Target, the PTS system sorbitol-specific IIB N-terminal component (glucitol): MAFNKVKIVKGSGGWGGPLIIEPTEKKNKVVYVTGGAKPETAVKIAELTGCELIDGFSQGVKDDEIACVIINCGGTLRCGIYPQKKIPTINIMKTGKSGPLAMFIKEDIYVSGVKPTNVEQL

Starting nanobody, numbered sequentially rather than by an antibody scheme: QLQLVESGGGLVQAGGSMRLSCAASGFTEDNIAGWHRQAPGKQRELVAKILDGETYYDDSVKGRFTISRDNTKNTVYLQMNSLKVEDTAVYYCAANDHEEGYIKLYWGQGTQVTVSS

The predicted pose of the binder on its target:
């Protein structure tokens, strides 16, 4: 089954993006790294792209297999971990370019305030 | 390098309580931490996790189990109340880490919890 591209834009009060997520046979995983229930935004991205949705607490994932990561970060170091790795990062909180790793948080790798309605199949 | 050691398991009567602890070397507050369990003949299943104060519980334990975290002691706790025979399992502490090249999941050795009727 072929994958689909999605465009992800910032939500109201968010920052960054838009991001184009274009999965491949190798980069075919949508991973969420959150403490709570499965985020609706992560579900929507996986559904539209055809990627495998993975809870980052249920199994390990190689960086080169990750199409994007979903986080819920309010301005700590966590906001910049995946941008530093050059992995497309979607923050469901509105947090902008902040935290100790803010230097790696850029509009072409990070987008925040993202709700399911901010994800569009291309 | 992340090492996890569980303690606190054992035998308890149904209706009783037990607190599991997981001491970790190398924890940071940015790691998801929590507990999985594996009952005899079943696959390992997520019980609870915590990150930055946000928690998740499997439906089978909601209202009875509470996960908490003390970052100053690098320790994660699972308070288990109103225990049922069905809660009998090996409980594994786990944590993810955002290391070089991958998101990796680390496991402790497990601690047996046995709930008798």
């Amino acid at each position: 089954m072929a994958f689909n591209k999605v465009k992800i834009v910032k939500g109201s009060g968010g920052w960054g993006g838009p991001l184009i997520i274009e999965p491949t046979e190798k980069k075919n995983k949508v991973v969420y790294v959150t403490g709570g229930a499965k985020p609706e935004t992560a579900v929507k991205i996986a559904e539209l792209t055809g990627c495998e949705l993975i809870d980052g607490f249920s199994q390990g994932v190689k960086d080169d297999e990750i199409a994007c990561v979903i986080i819920n970060c309010g301005g700590t170091l966590r906001c910049g971990i995946y941008p530093q790795k050059k992995i497309p990062t979607i923050n469901i909180m509105k947090t902008g370019k902040s935290g100790p790793l803010a230097m790696f948080i850029k509009e072409d790798i990070y987008v925040s305030g993202v709700k399911p309605t901010n994800v569009e199949q291309l | 390098q992340l090492q996890l050691v569980e303690s606190g398991g054992g035998l308890v009567q149904a209706g009783g309580s037990m607190r599991l602890s997981c001491a970790a070397s190398g924890f940071t507050e940015d790691n998801i931490a929590g507990w999985h369990r594996q009952a005899p003949g079943k696959q390992r299943e997520l019980v609870a996790k915590i990150l930055d104060g946000e928690t998740y519980y499997d439906d089978s334990v909601k209202g009875r189990f509470t996960i908490s975290r003390d970052n100053t002691k690098n320790t994660v706790y699972l308070q288990m109340n109103s225990l049922k025979v069905e809660d009998t399992a090996v409980y594994y502490c786990a944590a993810n880490d955002h290391e070089e090249g991958y998101i990796k999941l680390y496991w402790g050795q497990g601690t047996q919890v046995t709930v008798s009727s």

Nothing here was measured: all structures and effects on binding are computed predictions.

## Trial 1: G53D and A94K

G53D in CDR2 and A94K in CDR3 together strengthened predicted binding over the starting design, and this variant became the incumbent. Ala94 had rested against target Phe57. The longer lysine kept that contact and also hydrogen-bonded to the Phe57 backbone, while binder Asp30 and His98 gained hydrogen bonds to target Arg78 and Tyr82, respectively. Position 53 made no lasting contact before or after, so Lys94 seemed the likelier contributor, although neither mutation was tested alone.

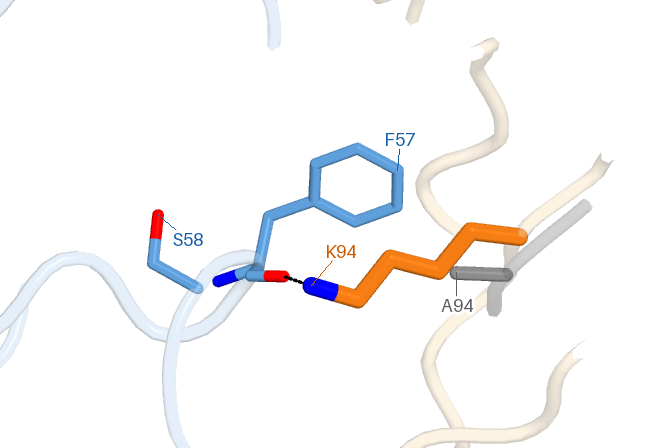
A94K beside target Phe57 and Ser58, with the old side chain in gray, the new one in orange and target residues in blue. Only one of the repeated predictions is pictured each time, with dashes for its possible hydrogen bonds; the text counts only contacts that most of the models share.

## Trial 2: I32F

With I32F in CDR1, predicted binding was far weaker. Phenylalanine lay against target Val33, Thr34 and Phe57, just as isoleucine had. Elsewhere, binder Asp30 lost its hydrogen bond to the target Arg78 backbone, and binder Leu105 came away from Phe57. The ring may have been too bulky for this hydrophobic spot, shifting the surrounding interface.

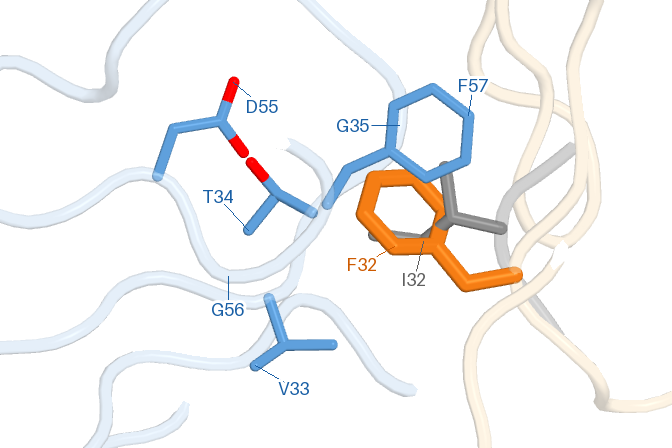
I32F among target Val33, Thr34, Gly35 and Phe57.

## Trial 3: I50L and N96D

Pairing I50L in CDR2 with N96D in CDR3 was expected to hurt binding badly. Ile50 had only grazed target Gly35, and Asn96 had lightly met target Val33, Gly56 and Phe57. The variant could not be placed reliably on the target, leaving no new contacts to inspect. A charge beside that largely nonpolar patch could be costly, but the leucine may also have contributed.

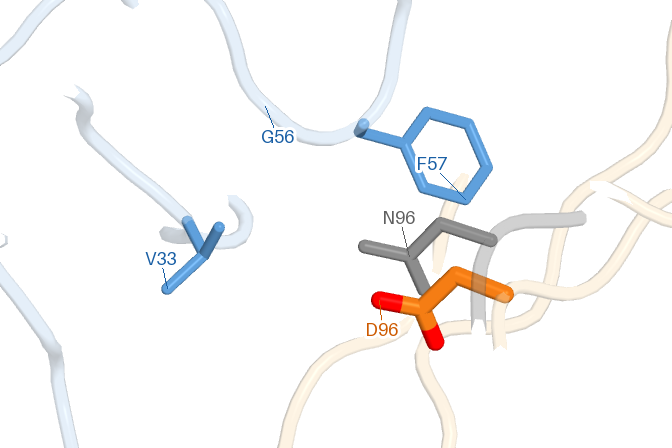
N96D near target Val33, Gly56 and Phe57.

## Trial 4: G34I

G34I in CDR1 made predicted binding much weaker. Binder Gly34 had been in slight contact with target Phe57, and the isoleucine variant gave no trustworthy model of the complex. Glycine's lack of a side chain probably left room for the target's ring, which a branched residue would crowd.

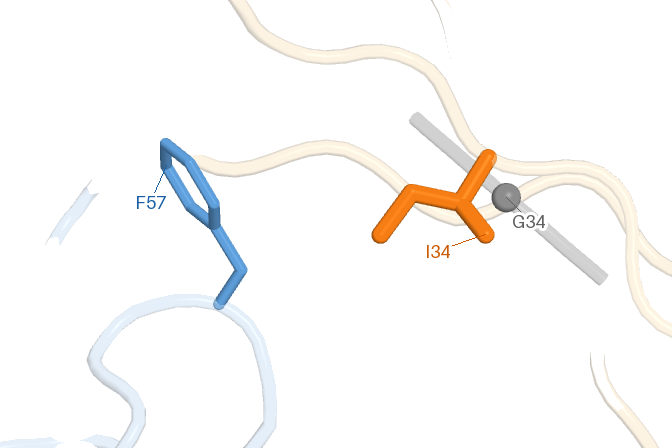
G34I next to target Phe57.

## Trial 5: D30N

D30N in CDR1 left predicted binding essentially unchanged, and the incumbent stayed. Asp30 had formed a salt bridge with target Arg78 and hydrogen bonds to target Thr76 and the Arg78 backbone. The neutral asparagine instead nestled against target Leu77, Arg78 and Ile81. Binder Asn96 gained a hydrogen bond to target Gly56, while framework His36 and Leu46 left target Phe57. These gains and losses apparently balanced.

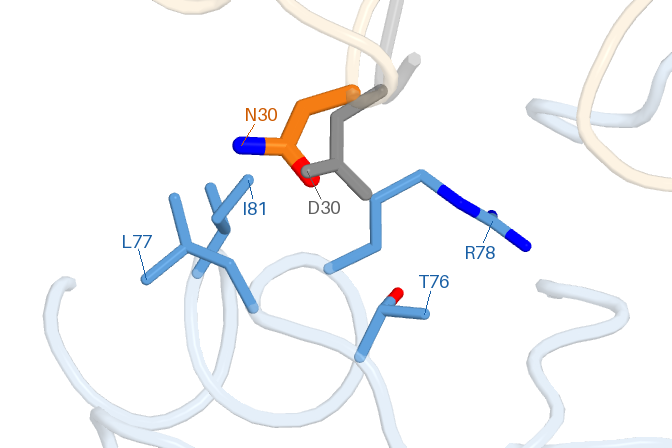
D30N with target Thr76, Leu77, Arg78 and Ile81.

## Trial 6: E54D and G101S

E54D in CDR2 plus G101S in CDR3 weakened predicted binding. The shorter Asp54 still hydrogen-bonded to target Asn72, but its backbone partner switched from target Gly35 to Gly36, and it no longer packed against Gly36. Ser101 kept the backbone-to-backbone bond with target Asp63 but lost glycine's additional hydrogen bond to that residue. Either reduced reach or a less flexible CDR3 could have been responsible.

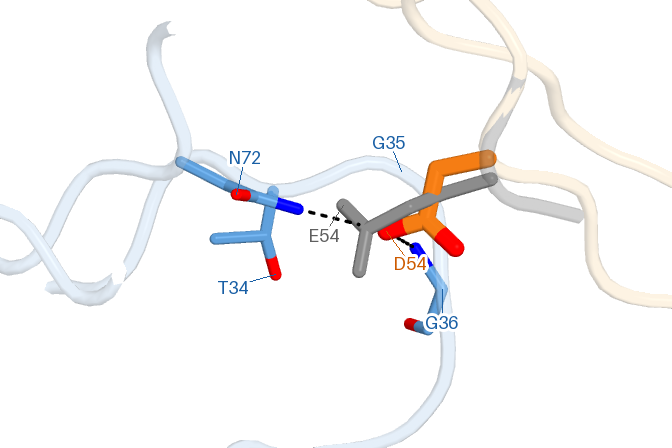
E54D beside target Thr34, Gly35, Gly36 and Asn72.

## Trial 7: H98A, G101R and I103L

The CDR3 mutations H98A, G101R and I103L were jointly expected to hurt binding. His98 had packed against target Ile81 and Tyr82 and hydrogen-bonded to the latter, whereas alanine scarcely reached Ile81. Arg101 lost the backbone pairing with target Asp63, and Leu103 lost that with target Val61, keeping only glancing contacts. The loop seemed to have loosened as a whole, with no single mutation identifiable as the cause.

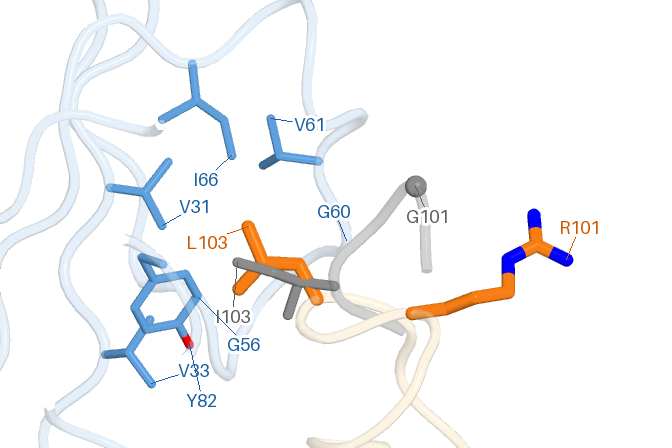
I103L and G101R with target Val31, Val33, Val61 and Tyr82.

## Trial 8: I32F and E100W

Combining I32F in CDR1 with E100W in CDR3 gave far weaker predicted binding. Ile32 had sat against target Val33, Thr34 and Phe57, while Glu100 had merely brushed target Lys85. No dependable bound arrangement emerged for the variant. I32F alone had already been very damaging, so the tryptophan's effect remained unknown.

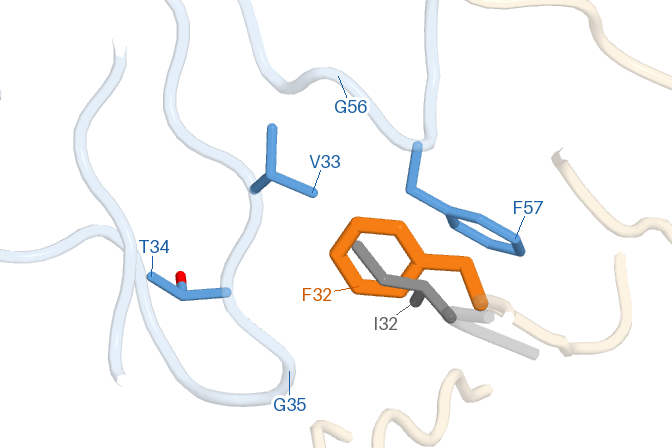
I32F near target Val33, Thr34, Gly56 and Phe57.

## Trial 9: D52L

After D52L in CDR2, predicted binding was weaker. Asp52 had made a salt bridge with target Arg78, and leucine found no stable contact to replace it. With other contacts unchanged, the likely cause was the loss of an acidic group suited to this polar part of the target.

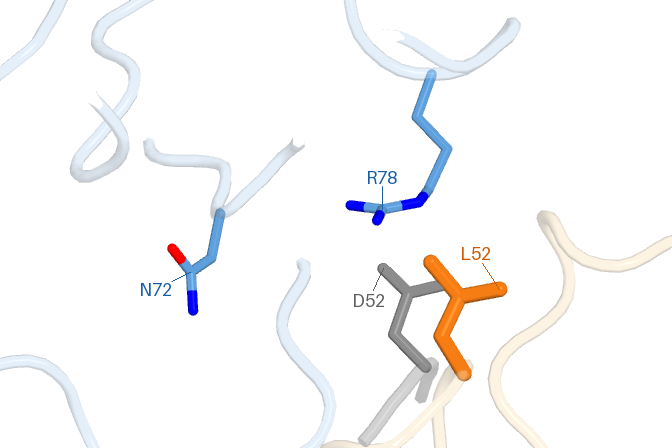
D52L with target Asn72 and Arg78.

## Trial 10: Y102E

Y102E in CDR3 was expected to help binding and was carried into the new incumbent. Like tyrosine, glutamate lay against target Lys62, although the position's backbone hydrogen bond to target Asp63 disappeared. Binder His98 traded its hydrogen bond to target Tyr82 for one to Asp63 and gained contact with target Lys85. A negative charge near Lys62 may have been favorable, but no salt bridge appeared, so the contacts explained the gain only in part.

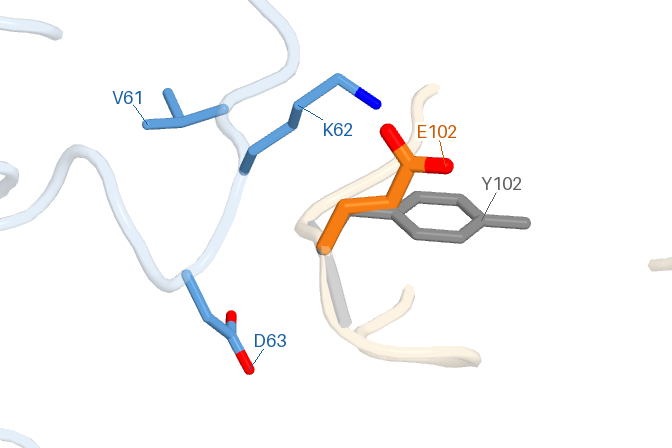
Y102E alongside target Val61, Lys62 and Asp63.

## Trial 11: I32F, G101K and I103R

I32F in CDR1, together with G101K and I103R in CDR3, sharply weakened predicted binding. The CDR3 backbone bonds to target Val61 and Asp63 survived, and Arg103 added hydrogen bonds to target Gly56 and Tyr82, though it also brought a charged side chain against target Val33 and Val61. Phe32 extended its contacts to target Gly35, and binder Lys49 lost its bond to the target Gly36 backbone. I32F might have accounted for the decline by itself; the added hydrogen bonds did not rescue the design.

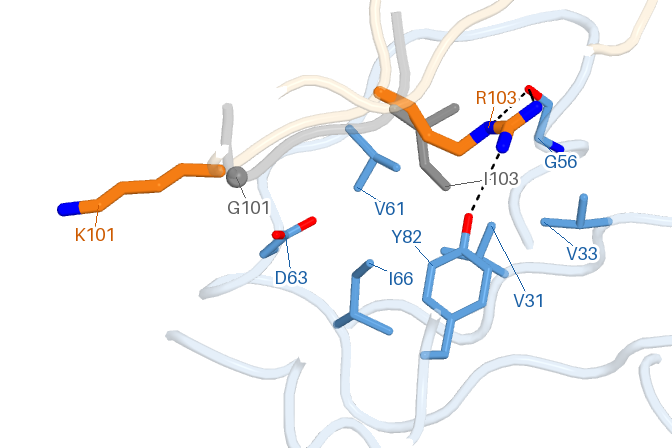
I103R and G101K with target Val33, Gly56, Val61, Asp63 and Tyr82.

## Trial 12: H98D

H98D in CDR3 led to weaker predicted binding. Aspartate gave up histidine's contacts with target Asp63 and Lys85, gaining a salt bridge to target Arg78 and a hydrogen bond to target Tyr82. Meanwhile, binder Asp30 lost its own salt bridge to Arg78, and binder Lys49 and Glu54 lost their bonds to the target Gly36 backbone. Arg78 had in effect changed partners, and the CDR2 losses may have tipped the balance.

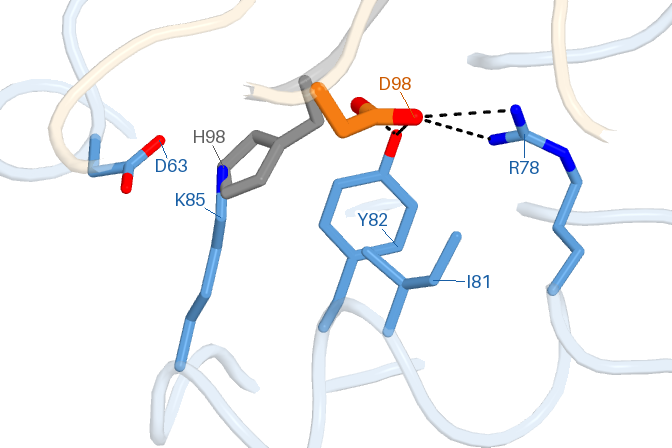
H98D among target Asp63, Arg78, Ile81, Tyr82 and Lys85.

## Trial 13: L51W, D52R and G101L

L51W and D52R in CDR2, with G101L in CDR3, were expected to hurt binding severely. In the incumbent, Leu51 had touched target Thr34, Asp52 had hydrogen-bonded to target Thr76, and Gly101 had paired with the target Asp63 backbone. The variant's placement was too uncertain to interpret. Added bulk in CDR2 and a positive charge near target Arg78 were plausible causes, but neither was isolated.

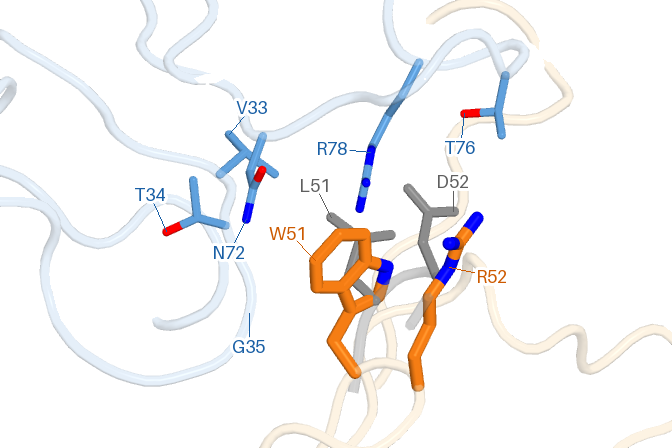
L51W and D52R near target Thr34, Asn72, Thr76 and Arg78.

## Trial 14: I32F, I50N and E54M

With I32F in CDR1 and I50N and E54M in CDR2, predicted binding was much weaker. Methionine could not reproduce the hydrogen bonds from Glu54 to target Asn72 and the backbone of target Gly35 and Gly36, and it merely leaned on Gly35. Asn50 had no consistent partner, Phe32 lacked isoleucine's contact with target Val33, and binder Tyr56 lifted off target Gly36 and Ala37. Losing the polar contacts probably added to the cost of I32F.

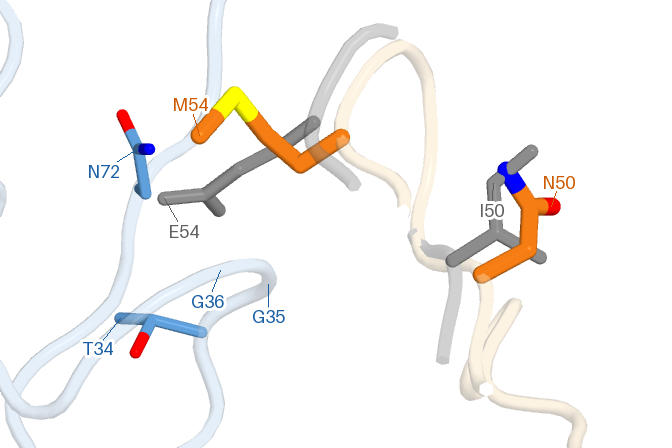
E54M and I50N beside target Thr34, Gly35, Gly36 and Asn72.

## Trial 15: Y56W, H98D and E99R

Y56W in CDR2, with H98D and E99R in CDR3, made predicted binding stronger, and all three entered the incumbent. Trp56 preserved tyrosine's backbone bond to target Gly35 and its packing against target Gly36 and Ala37. Asp98 again bonded to target Arg78 and Tyr82, while Arg99 only skimmed target Lys85, where Glu99 had made no regular contact.

Binder Asp30 again lost its salt bridge, but this time the CDR2 hydrogen bonds to Gly36 survived. Since H98D alone had hurt, the gain presumably depended on one or both of its companions, perhaps through tryptophan's broader ring covering the target's glycine-rich loop.

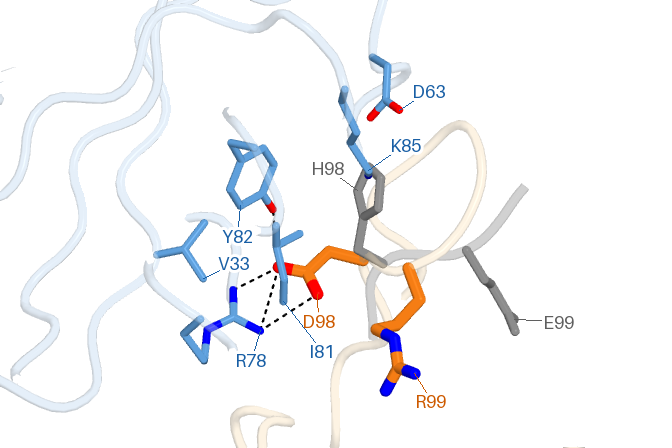
H98D and E99R with target Asp63, Arg78, Tyr82 and Lys85.

## Trial 16: A33E, D52R and E54D

A33E in CDR1 plus D52R and E54D in CDR2 left predicted binding far weaker. Replacing the small Ala33, which had just reached target Phe57, put a negative charge close to target Asp55. Arg52 exchanged the hydrogen bond to target Thr76 for contact with target Met93, and Asp54 lost glutamate's hydrogen bonds to target Gly35, Gly36 and Asn72. Binder Ile32 also separated from target Val33 and Phe57. Charge repulsion and lost polar contacts probably both played a part.

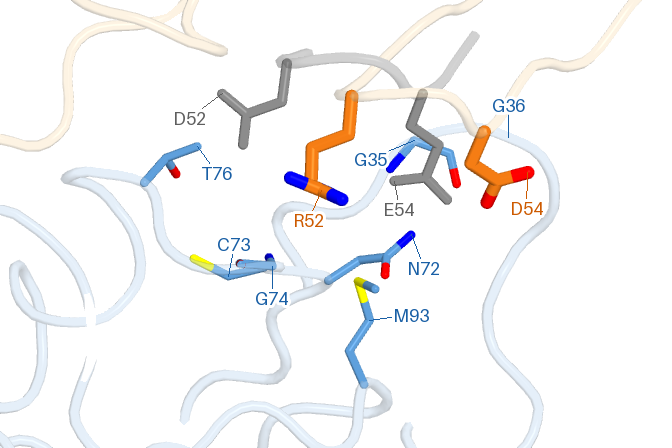
E54D and D52R with target Gly35, Gly36, Asn72, Thr76 and Met93.

## The best design

The incumbent from trial 15 was the best overall: QLQLVESGGGLVQAGGSMRLSCAASGFTEDNIAGWHRQAPGKQRELVAKILDDETWYDDSVKGRFTISRDNTKNTVYLQMNSLKVEDTAVYYCKANDDREGEIKLYWGQGTQVTVSS

It carried G53D, Y56W, A94K, H98D, E99R and Y102E. Its predicted binding was far stronger than that of the starting nanobody, and its interface was modelled with confidence.

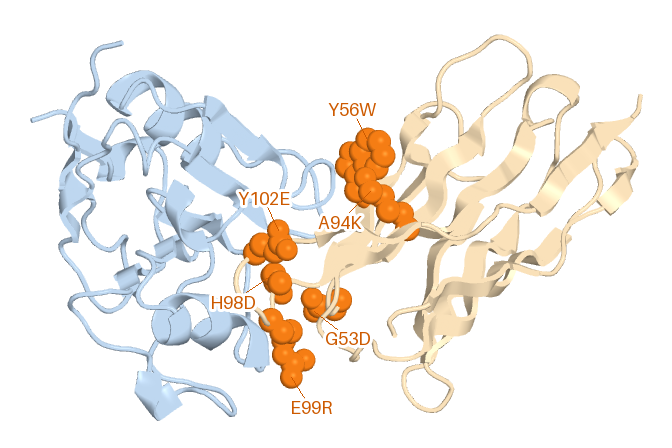
The whole final complex, with the target in pale blue, the binder in pale orange and side chains that differ from the start as orange spheres.

## What this target wants from a binder

The predictions favored a close, uncrowded fit around target Phe57, supplied by binder Ile32, Leu46, Lys49 and Leu105, with Gly34 apparently leaving space. Lysine's length and polar tip suited this region: binder Lys94 reached the Phe57 backbone, and Lys49 paired with target Asp55.

Along target Gly35 to Ala37, they favored a long hydrogen-bond acceptor, glutamate, at binder position 54 and an aromatic ring at 56. Near target Thr76 and Arg78, aspartate was preferred at binder position 52, whereas 30 accepted aspartate or asparagine. In CDR3, the best designs kept Gly101 and Ile103 paired with the backbone of target Asp63 and Val61, and glutamate outperformed tyrosine at 102, beside target Lys62. Binder Asp98 was favored only in the company of Trp56 and Arg99.

The clearest things to avoid in the binder were phenylalanine at 32, isoleucine at 34 and leucine at 52, each predicted to weaken binding on its own. Acidic residues at 33 or 96, arginine at 52, and replacements for Glu54, Gly101 or Ile103 also appeared only in disfavored designs, but always alongside other mutations, so those warnings are less certain.